The target is the HEAT repeat domain-containing protein from Entomospira.

Target sequence: MNKRLSLLAVMFTLSFMGVHAQNEQTKSSSKADALTRQARNNDRTQKLDLLHAFENGSIGVDQESLRALEILAGTGTVWRDHSTRSIDFADIRAGALAVLGGSGLDEARDIVLRVIDLETHPAVLAAGFNAIAMLGAGESTLALRVLNDAMLKNMARNRSNSVADEYLKAIEVLVDTSNPDLQTVEILTEISRGMGYSHNIRTRANDFLKSFW

Starting binder, a 65-residue minibinder: NSDEEDEDKRFLARLLIRMKQRMKENGDDDEAENERIIRFFREVYAELGGKDEEIMDEFLRGMAQ

Predicted starting complex, target first:
Amino acid sequence: MNKRLSLLAVMFTLSFMGVHAQNEQTKSSSKADALTRQARNNDRTQKLDLLHAFENGSIGVDQESLRALEILAGTGTVWRDHSTRSIDFADIRAGALAVLGGSGLDEARDIVLRVIDLETHPAVLAAGFNAIAMLGAGESTLALRVLNDAMLKNMARNRSNSVADEYLKAIEVLVDTSNPDLQTVEILTEISRGMGYSHNIRTRANDFLKSFW
Amino acid sequence: NSDEEDEDKRFLARLLIRMKQRMKENGDDDEAENERIIRFFREVYAELGGKDEEIMDEFLRGMAQ
């Protein structure tokens, strides 16, 4: 039986002492502080234990947990120090993005977009695009612009069928086909012509172009 | 297959013409984006062999406005 996750829950219970007992927001802050400290731990096992607790539902995704998830999702990219190398934590970043994607929280969208903006690893980008597809565009064109910028970088450096697959799924949610933007048309065209992309990916990009107007 | 690829390219060329026309109708004067569309259209048109008179006529009518 894995007791480390139970100890984390106990630590949150102890946060009810004194200062936090009178304020629901204060109690939430104490839980958030403990989760944040675990997320910041340079020990990969501590980060993985936290991620698995989110994935299996032992810890709920809410306002108290968003900072910890942001730290996990940005480990080695957004949150860089000499002890957290980007490649060593790609799986943790991708897992945290998937958790954020399933949350339905507007604030999770902002976090995912910040991670995507700095991310170059194909598996993590694919997870980020999927998370945005699940969360939706929100009330602006920011999500589409961030995904398009990241897709352009991926196409220039490290083309991946899995990234293109998730991009195509995400823009189905983000794009108003009655009002195409030039950057999206340019990206879809490049995918449809891309020698490094599978026939399936190229065909889907072309089909999406045909769906405009 | 070559016929389908040419049809796809003709569609793309017309999409670019329509996007340029919509920018003009909306009063959008983004000169940099307008130049990007024109450059992109010329690339697509060259791939069609540079010989589709109907598409070029459509493009040129948009330029004159």
């Amino acid at each position: 039986m894995n007791k480390r996750l139970s100890l984390l829950a106990v630590m949150f219970t102890l946060s009810f002492m004194g200062v936090h007992a009178q304020n629901e927001q204060t109690k939430s802050s104490s839980k958030a502080d403990a989760l944040t400290r675990q997320a910041r731990n340079n020990d990969r096992t501590q980060k993985l234990d936290l991620l698995h607790a989110f994935e299996n539902g032992s810890i709920g995704v809410d306002q108290e947990s968003l900072r910890a998830l942001e730290i996990l999702a940005g480990t080695g990219t957004v949150w860089r120090d000499h002890s957290t190398r980007s490649i060593d934590f790609a799986d943790i970043r991708a897992g945290a993005l998937a958790v954020l994607g399933g949350s339905g929280l507007d604030e999770a969208r902002d976090i995912v977009l910040r991670v995507i903006d700095l991310e170059t690893h194909p598996a993590v980008l694919a997870a980020g695009f999927n998370a945005i597809a699940m969360l939706g565009a929100g009330e602006s064109t920011l999500a589409l612009r961030v995904l398009n910028d990241a897709m352009l970088k991926n196409m220039a450096r490290n083309r991946s069928n899995s990234v293109a697959d998730e991009y195509l799924k995400a823009i189905e949610v983000l794009v108003d086909t009655s009002n195409p933007d030039l950057q999206t048309v340019e990206i879809l065209t490049e995918i449809s012509r891309g020698m490094g992309y599978s026939h399936n990916i190229r065909t889907r990009a072309n089909d999406f172009l045909k769906s405009f107007w | 297959n070559s016929d389908e690829e040419d049809e796809d390219k003709r569609f793309l060329a017309r999409l670019l013409i329509r996007m340029k026309q919509r920018m003009k109708e909306n009063g959008d004067d983004d000169e940099a984006e307008n130049e990007r569309i024109i450059r992109f259209f010329r690339e697509v048109y060259a791939e069609l062999g540079g010989k589709d008179e109907e598409i070029m006529d459509e493009f040129l009518r948009g330029m004159a406005q």

Every structure and binding outcome described here is computed, not measured at the bench.

## Trial 1: L12→A

Would swapping the baseline, here the starting design, for the L12→A variant improve our predicted hit against the target? L12 sits on the binder's first helix and packs against target T189.

No, a large predicted setback, so the baseline stays. The model finds no reliable placement for the variant. Alanine is still nonpolar but much smaller, so the likely problem is lost packing beside T189.

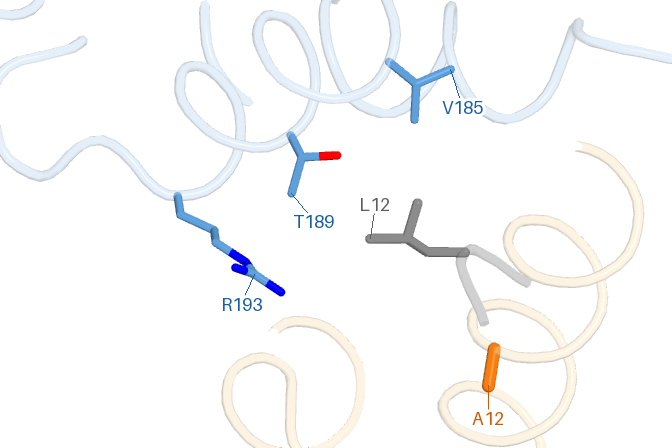
L12→A laid onto the earlier design's pose, near target V185, T189 and R193; the old side chain is gray, the new one orange and the target's residues blue. Throughout, dashed lines are the polar contacts of just the one model drawn; only those that persist from model to model count as bonds in the text.

## Trial 2: F40→Y

Is the F40→Y variant predicted to be a stronger or weaker binder than the baseline? F40, on the binder's second helix, lies against target E186 and T189. The mutation keeps the ring and adds a hydroxyl.

Weaker, by a plain margin, and the baseline is unchanged. Y40 reaches L182 and E186 but no longer T189. Elsewhere, binder D8 loses its H-bond to N206 and E33 its packing on L182. The added polar group may suit this greasy contact poorly.

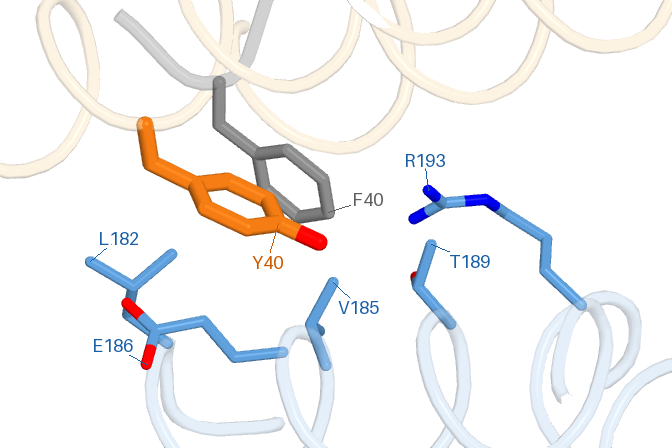
F40→Y with target L182, V185, E186, T189 and R193.

## Trial 3: R18→Q

Does R18→Q raise, lower or preserve predicted binding to the target? R18, on the first helix, packs along target W213. Glutamine is also polar, but shorter and uncharged.

It lowers it greatly, and the baseline stands. The variant has no dependable predicted pose, so there are no new contacts to read. A plausible reason is that glutamine covers the tryptophan less well than the longer arginine.

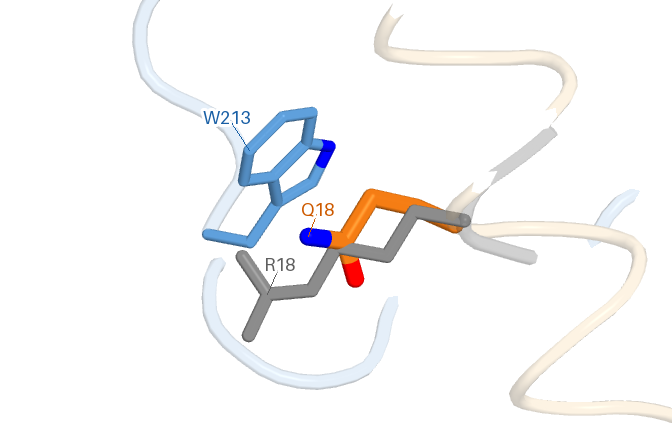
R18→Q beside target W213.

## Trial 4: R22→L

Would the R22→L variant be a better predicted hit than the baseline? R22 lies near the end of the first helix, where its side chain H-bonds to the backbone of target S178 and also packs on W213.

No, it is a severe predicted setback, and R22 stays. The model cannot place the variant with confidence. Leucine can pack but cannot H-bond, which probably matters beside this exposed loop.

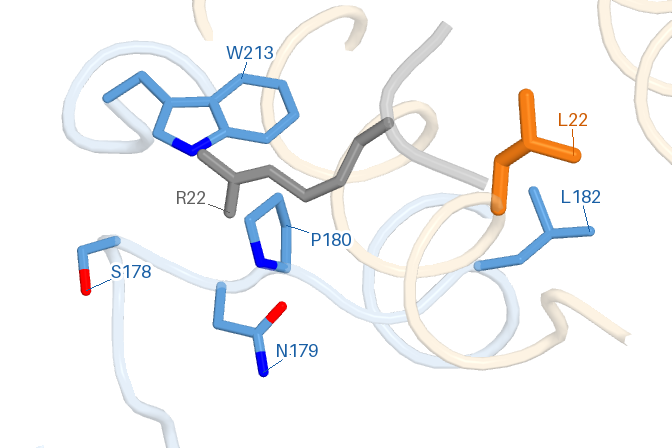
R22→L laid onto the earlier design's pose, with target S178, N179, P180, L182 and W213.

## Trial 5: R36→M

Is the R36→M variant expected to bind more strongly or more weakly than the baseline? R36, on the second helix, does two jobs: it packs on target L182 and forms a salt bridge with E186.

Much more weakly, so R36 is kept. No trustworthy pose emerges. Methionine is long and flexible enough to pack, but it has no charge to pair with E186, and that loss is the likely cost.

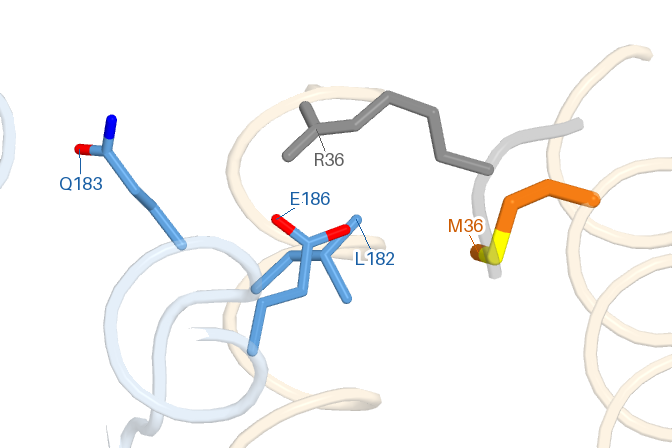
R36→M laid onto the earlier design's pose, with target L182, Q183 and E186.

## Trial 6: R22→Q

Does R22→Q raise, lower or preserve predicted binding? The position is that of trial 4, with the same starting contacts: an H-bond to the backbone of S178 and packing on W213. This time the replacement is polar but uncharged.

It raises it, a plain improvement, and Q22 is carried into the baseline. Q22 H-bonds to N179, W213 and the backbone of P180, and packs on N179 and P180. The whole pose shifts: binder M23 now packs on L182 and N26 H-bonds to N179, while D8 loses its links to N206 and K210. Glutamine's ability to H-bond without a charge probably suits this loop.

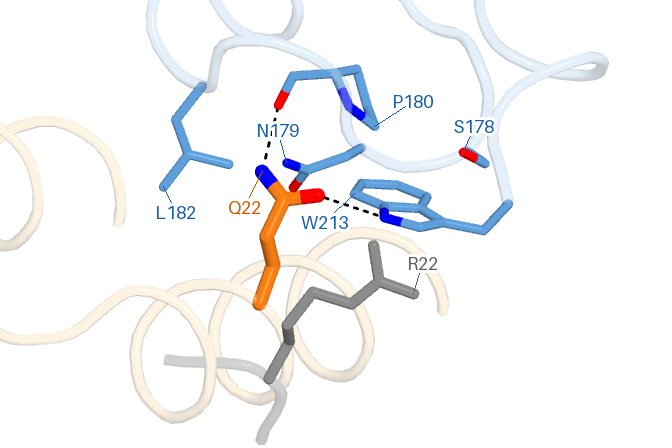
R22→Q with target S178, N179, P180, L182 and W213.

## Trial 7: R18→F

With Q22 in place, would swapping the baseline for the R18→F variant improve the predicted hit? R18 still packs on target W213, and the mutation offers an aromatic ring in its place.

No, the prediction is a large setback, and R18 remains. The variant gets no convincing pose. Phenylalanine could in principle pack on tryptophan, but it lacks arginine's charge and polar end, which may be needed here.

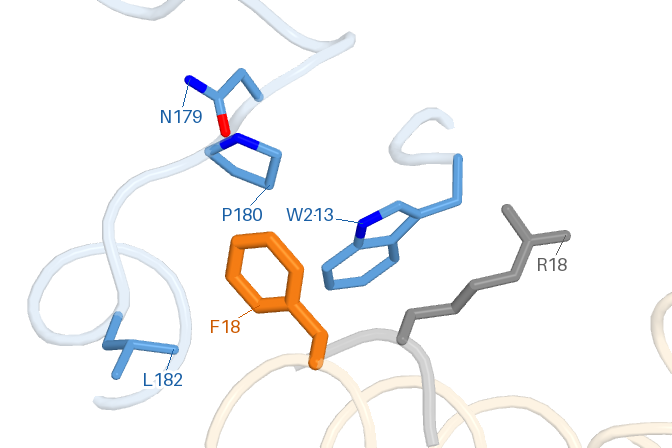
R18→F with target N179, P180, L182 and W213.

## Trial 8: Q22→I

Is the Q22→I variant a stronger or weaker predicted binder than the baseline? Q22 H-bonds to target N179, W213 and the backbone of P180, and packs on N179 and P180. Isoleucine is purely nonpolar.

Far weaker, and Q22 stays. Again the model commits to no pose. As with leucine in trial 4, the side chain cannot H-bond, which is the likeliest fault.

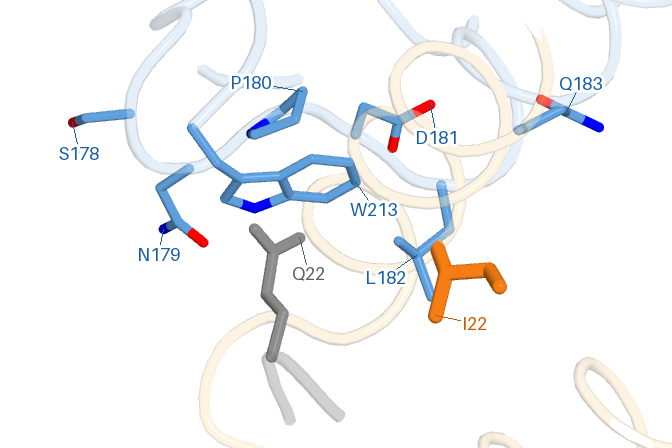
Q22→I laid onto the earlier design's pose, with target S178, N179, P180, D181, L182, Q183 and W213.

## Trial 9: F41→L

Does F41→L raise, lower or preserve predicted binding? F41, on the second helix, packs against target V185, E186 and T189. The mutation keeps it nonpolar but removes the aromatic ring.

It lowers it sharply, and the baseline is untouched. There is no reliable variant pose to examine. The smaller leucine probably fills this contact less completely.

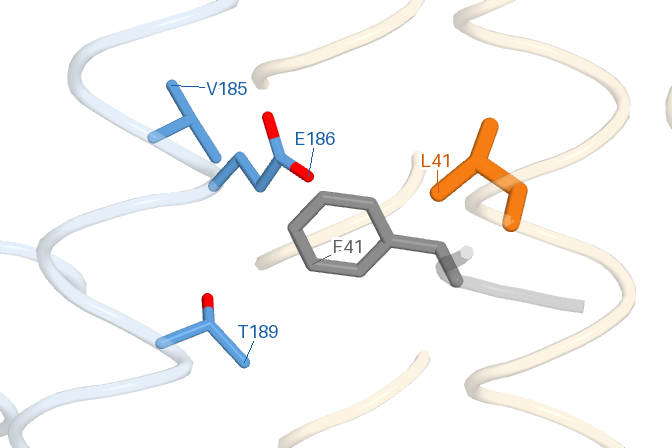
F41→L laid onto the earlier design's pose, with target V185, E186 and T189.

## Trial 10: L48→F

Would the L48→F variant improve on the baseline's predicted binding? L48 is on the second helix and makes only marginal contact with target R193, so there is little to lose directly.

No, yet the predicted setback is large, and L48 is retained. The variant has no well-supported pose. So slight a contact does not explain so big a drop; the bulkier ring may simply fit badly.

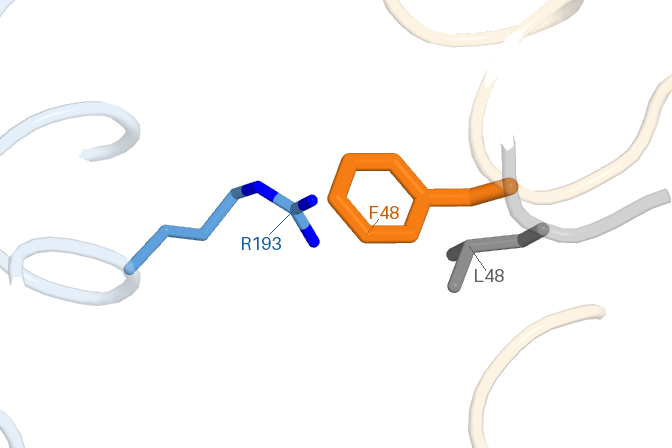
L48→F laid onto the earlier design's pose, near target R193.

## Trial 11: M23→F

Is the M23→F variant predicted to bind more strongly or more weakly than the baseline? M23, on the first helix, packs on target L182, a contact gained when Q22 came in.

Much more weakly, so M23 stays. The model offers no firm placement. Both side chains are nonpolar, so polarity is not the issue; the ring's rigid bulk, in place of a flexible chain, is a possible cause.

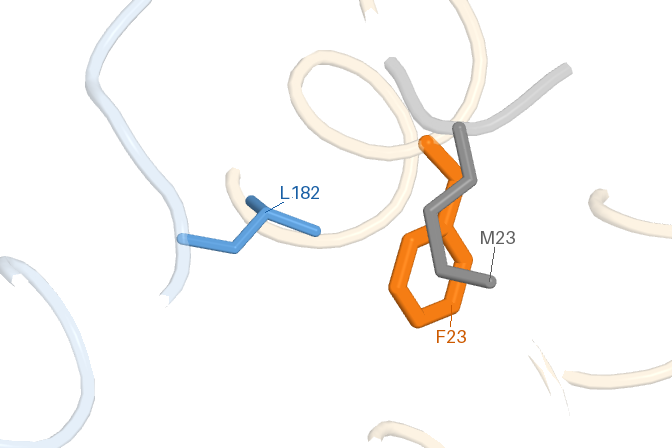
M23→F laid onto the earlier design's pose, near target L182.

## Trial 12: R18→M

Does R18→M raise, lower or preserve predicted binding? R18 packs on W213, and methionine is similarly flexible but uncharged.

It lowers it greatly, leaving the baseline as it was. Yet M18 packs on P180, D181, L182, V185 and W213. The pose shifts, and binder M19 loses L182 and V185 while F11 loses K210. The broad new contacts do not account for the drop, though the missing charge is common to all the failed replacements here.

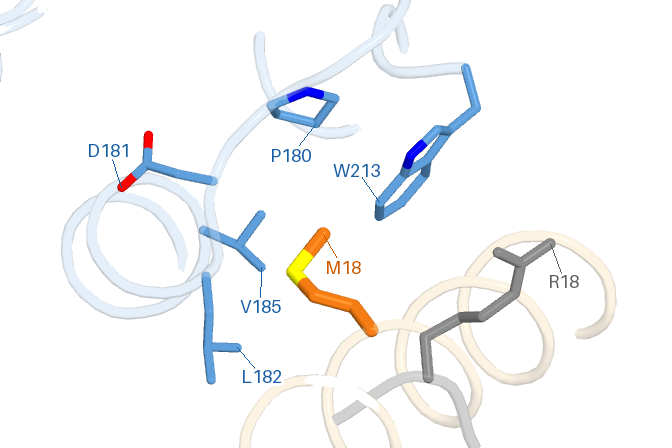
R18→M, with the old binder laid onto the new pose, and target P180, D181, L182, V185 and W213.

## Trial 13: F11→V

Would the F11→V variant be a better predicted hit than the baseline? F11, on the first helix, packs on target L209 and K210.

No, a large predicted setback, and F11 is kept. The variant's position cannot be predicted with confidence. Valine is nonpolar too, but smaller and without a ring, so it likely covers less of this surface.

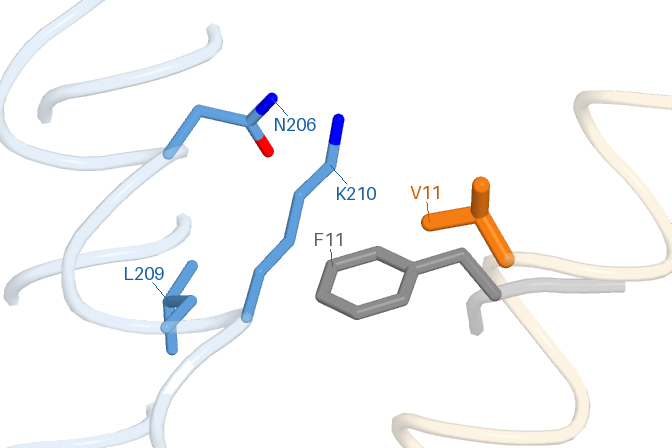
F11→V laid onto the earlier design's pose, with target N206, L209 and K210.

## Trial 14: F40→R

Is the F40→R variant a stronger or weaker predicted binder than the baseline? F40 packs on target E186, T189 and E190. Arginine would bring a positive charge close to two acidic residues.

Far weaker, so F40 stays. No credible pose results. Possible attraction to the glutamates evidently does not make up for the lost aromatic packing, at least in the model.

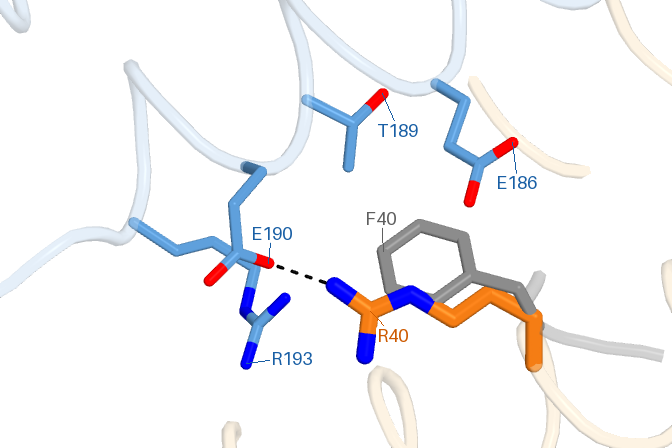
F40→R with target E186, T189, E190 and R193.

## Trial 15: D8→F

Does D8→F raise, lower or preserve predicted binding? D8 is near the start of the first helix. It has had no steady target contact since the pose shifted in trial 6, and the mutation replaces its charge with an aromatic ring.

It raises it greatly, and F8 joins Q22 in the baseline. F8 packs on T189 and L209. The pose moves again: F11 and R14 reach W213 and L15 regains V185, while Q22 loses N179. A nonpolar ring probably suits this patch better than an idle acid.

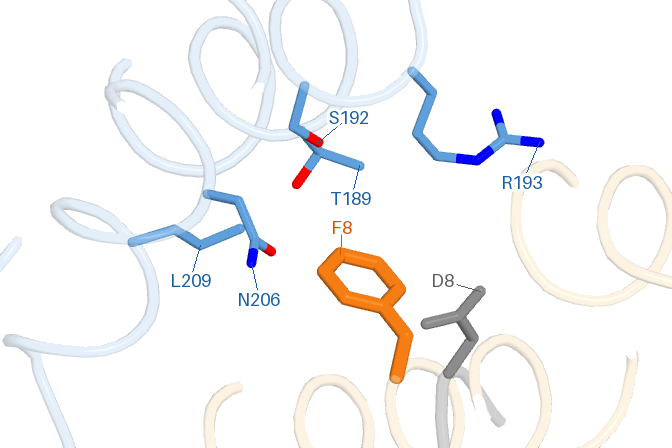
D8→F with target T189, S192, R193, N206 and L209.

## Trial 16: R14→K

Would the R14→K variant improve the baseline's predicted binding? R14, on the first helix, now packs on target W213. Lysine keeps the positive charge.

No, a large predicted setback, and R14 remains. K14 makes no lasting contact with the target. Since charge is preserved, the difference probably lies in arginine's broader, flatter end group, which can pack better on an aromatic ring.

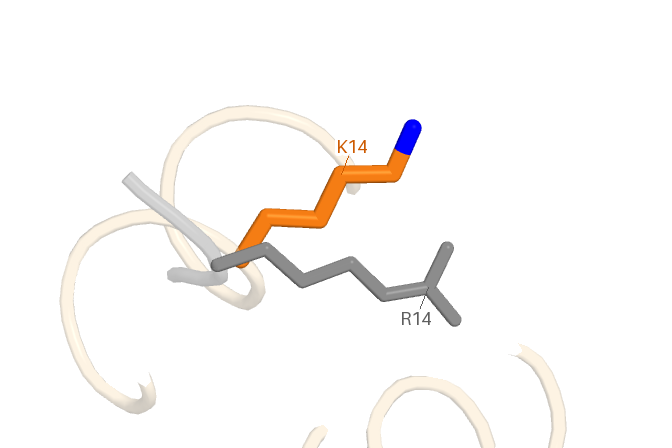
R14→K, with the old binder laid onto the new pose; no target residue is close enough to be drawn.

## Trial 17: E47→Q

Is the E47→Q variant predicted to be stronger or weaker than the baseline? E47, on the second helix, forms a salt bridge with target R193. Glutamine is close in size but neutral.

Much weaker, and E47 is kept. The model gives no dependable pose. With size nearly matched, the lost charge is the likely reason.

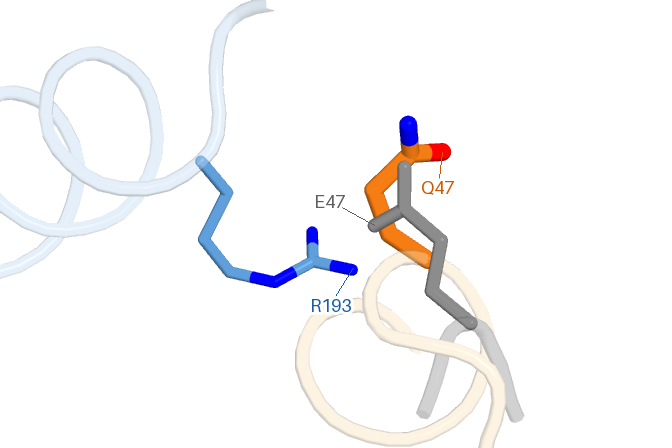
E47→Q laid onto the earlier design's pose, near target R193.

## What does this target want from a binder?

The best design is the start plus R22→Q and D8→F, and its predicted binding is far better than the start's.

Final sequence: NSDEEDEFKRFLARLLIRMKQQMKENGDDDEAENERIIRFFREVYAELGGKDEEIMDEFLRGMAQ

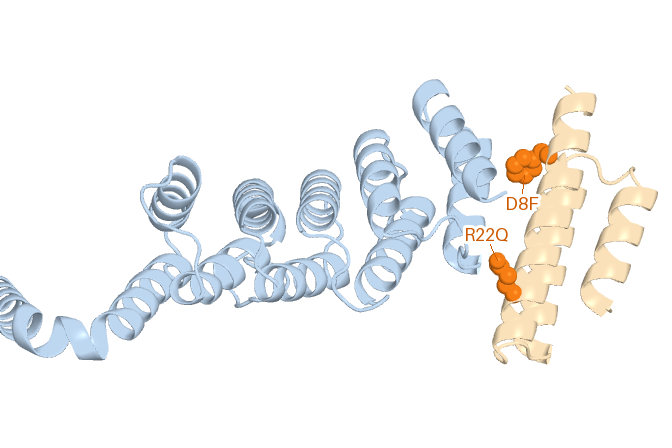
The whole final complex, target pale blue and binder pale orange, with the side chains that differ from the start as orange spheres.

The predictions favor a binder whose first helix sets nonpolar side chains against the target's helices. Positions 8 and 11 do best with phenylalanine, near T189, L209, K210 and W213, and L12 should not be cut down to alanine. On the second helix, F40 and F41 should stay phenylalanine: a hydroxyl, a charge or a smaller side chain all cost predicted binding where tried.

Around W213, arginine is favored at 14 and 18. Lysine fails at 14, and glutamine, phenylalanine and methionine all fail at 18, where the final R18 also H-bonds to the backbone of F212. Position 22 wants a polar side chain facing the S178 to P180 loop. Glutamine beats arginine there, while leucine and isoleucine fail; in the final pose Q22 H-bonds to the backbone of S178.

Charge pairs matter on the second helix: keep R36 for E186 and E47 for R193, since neutral replacements fare badly. Avoid adding bulk at M23 or L48, though the reason there is less certain. M19, I37 and V44 also touch the target in the final model, but no trial tests them.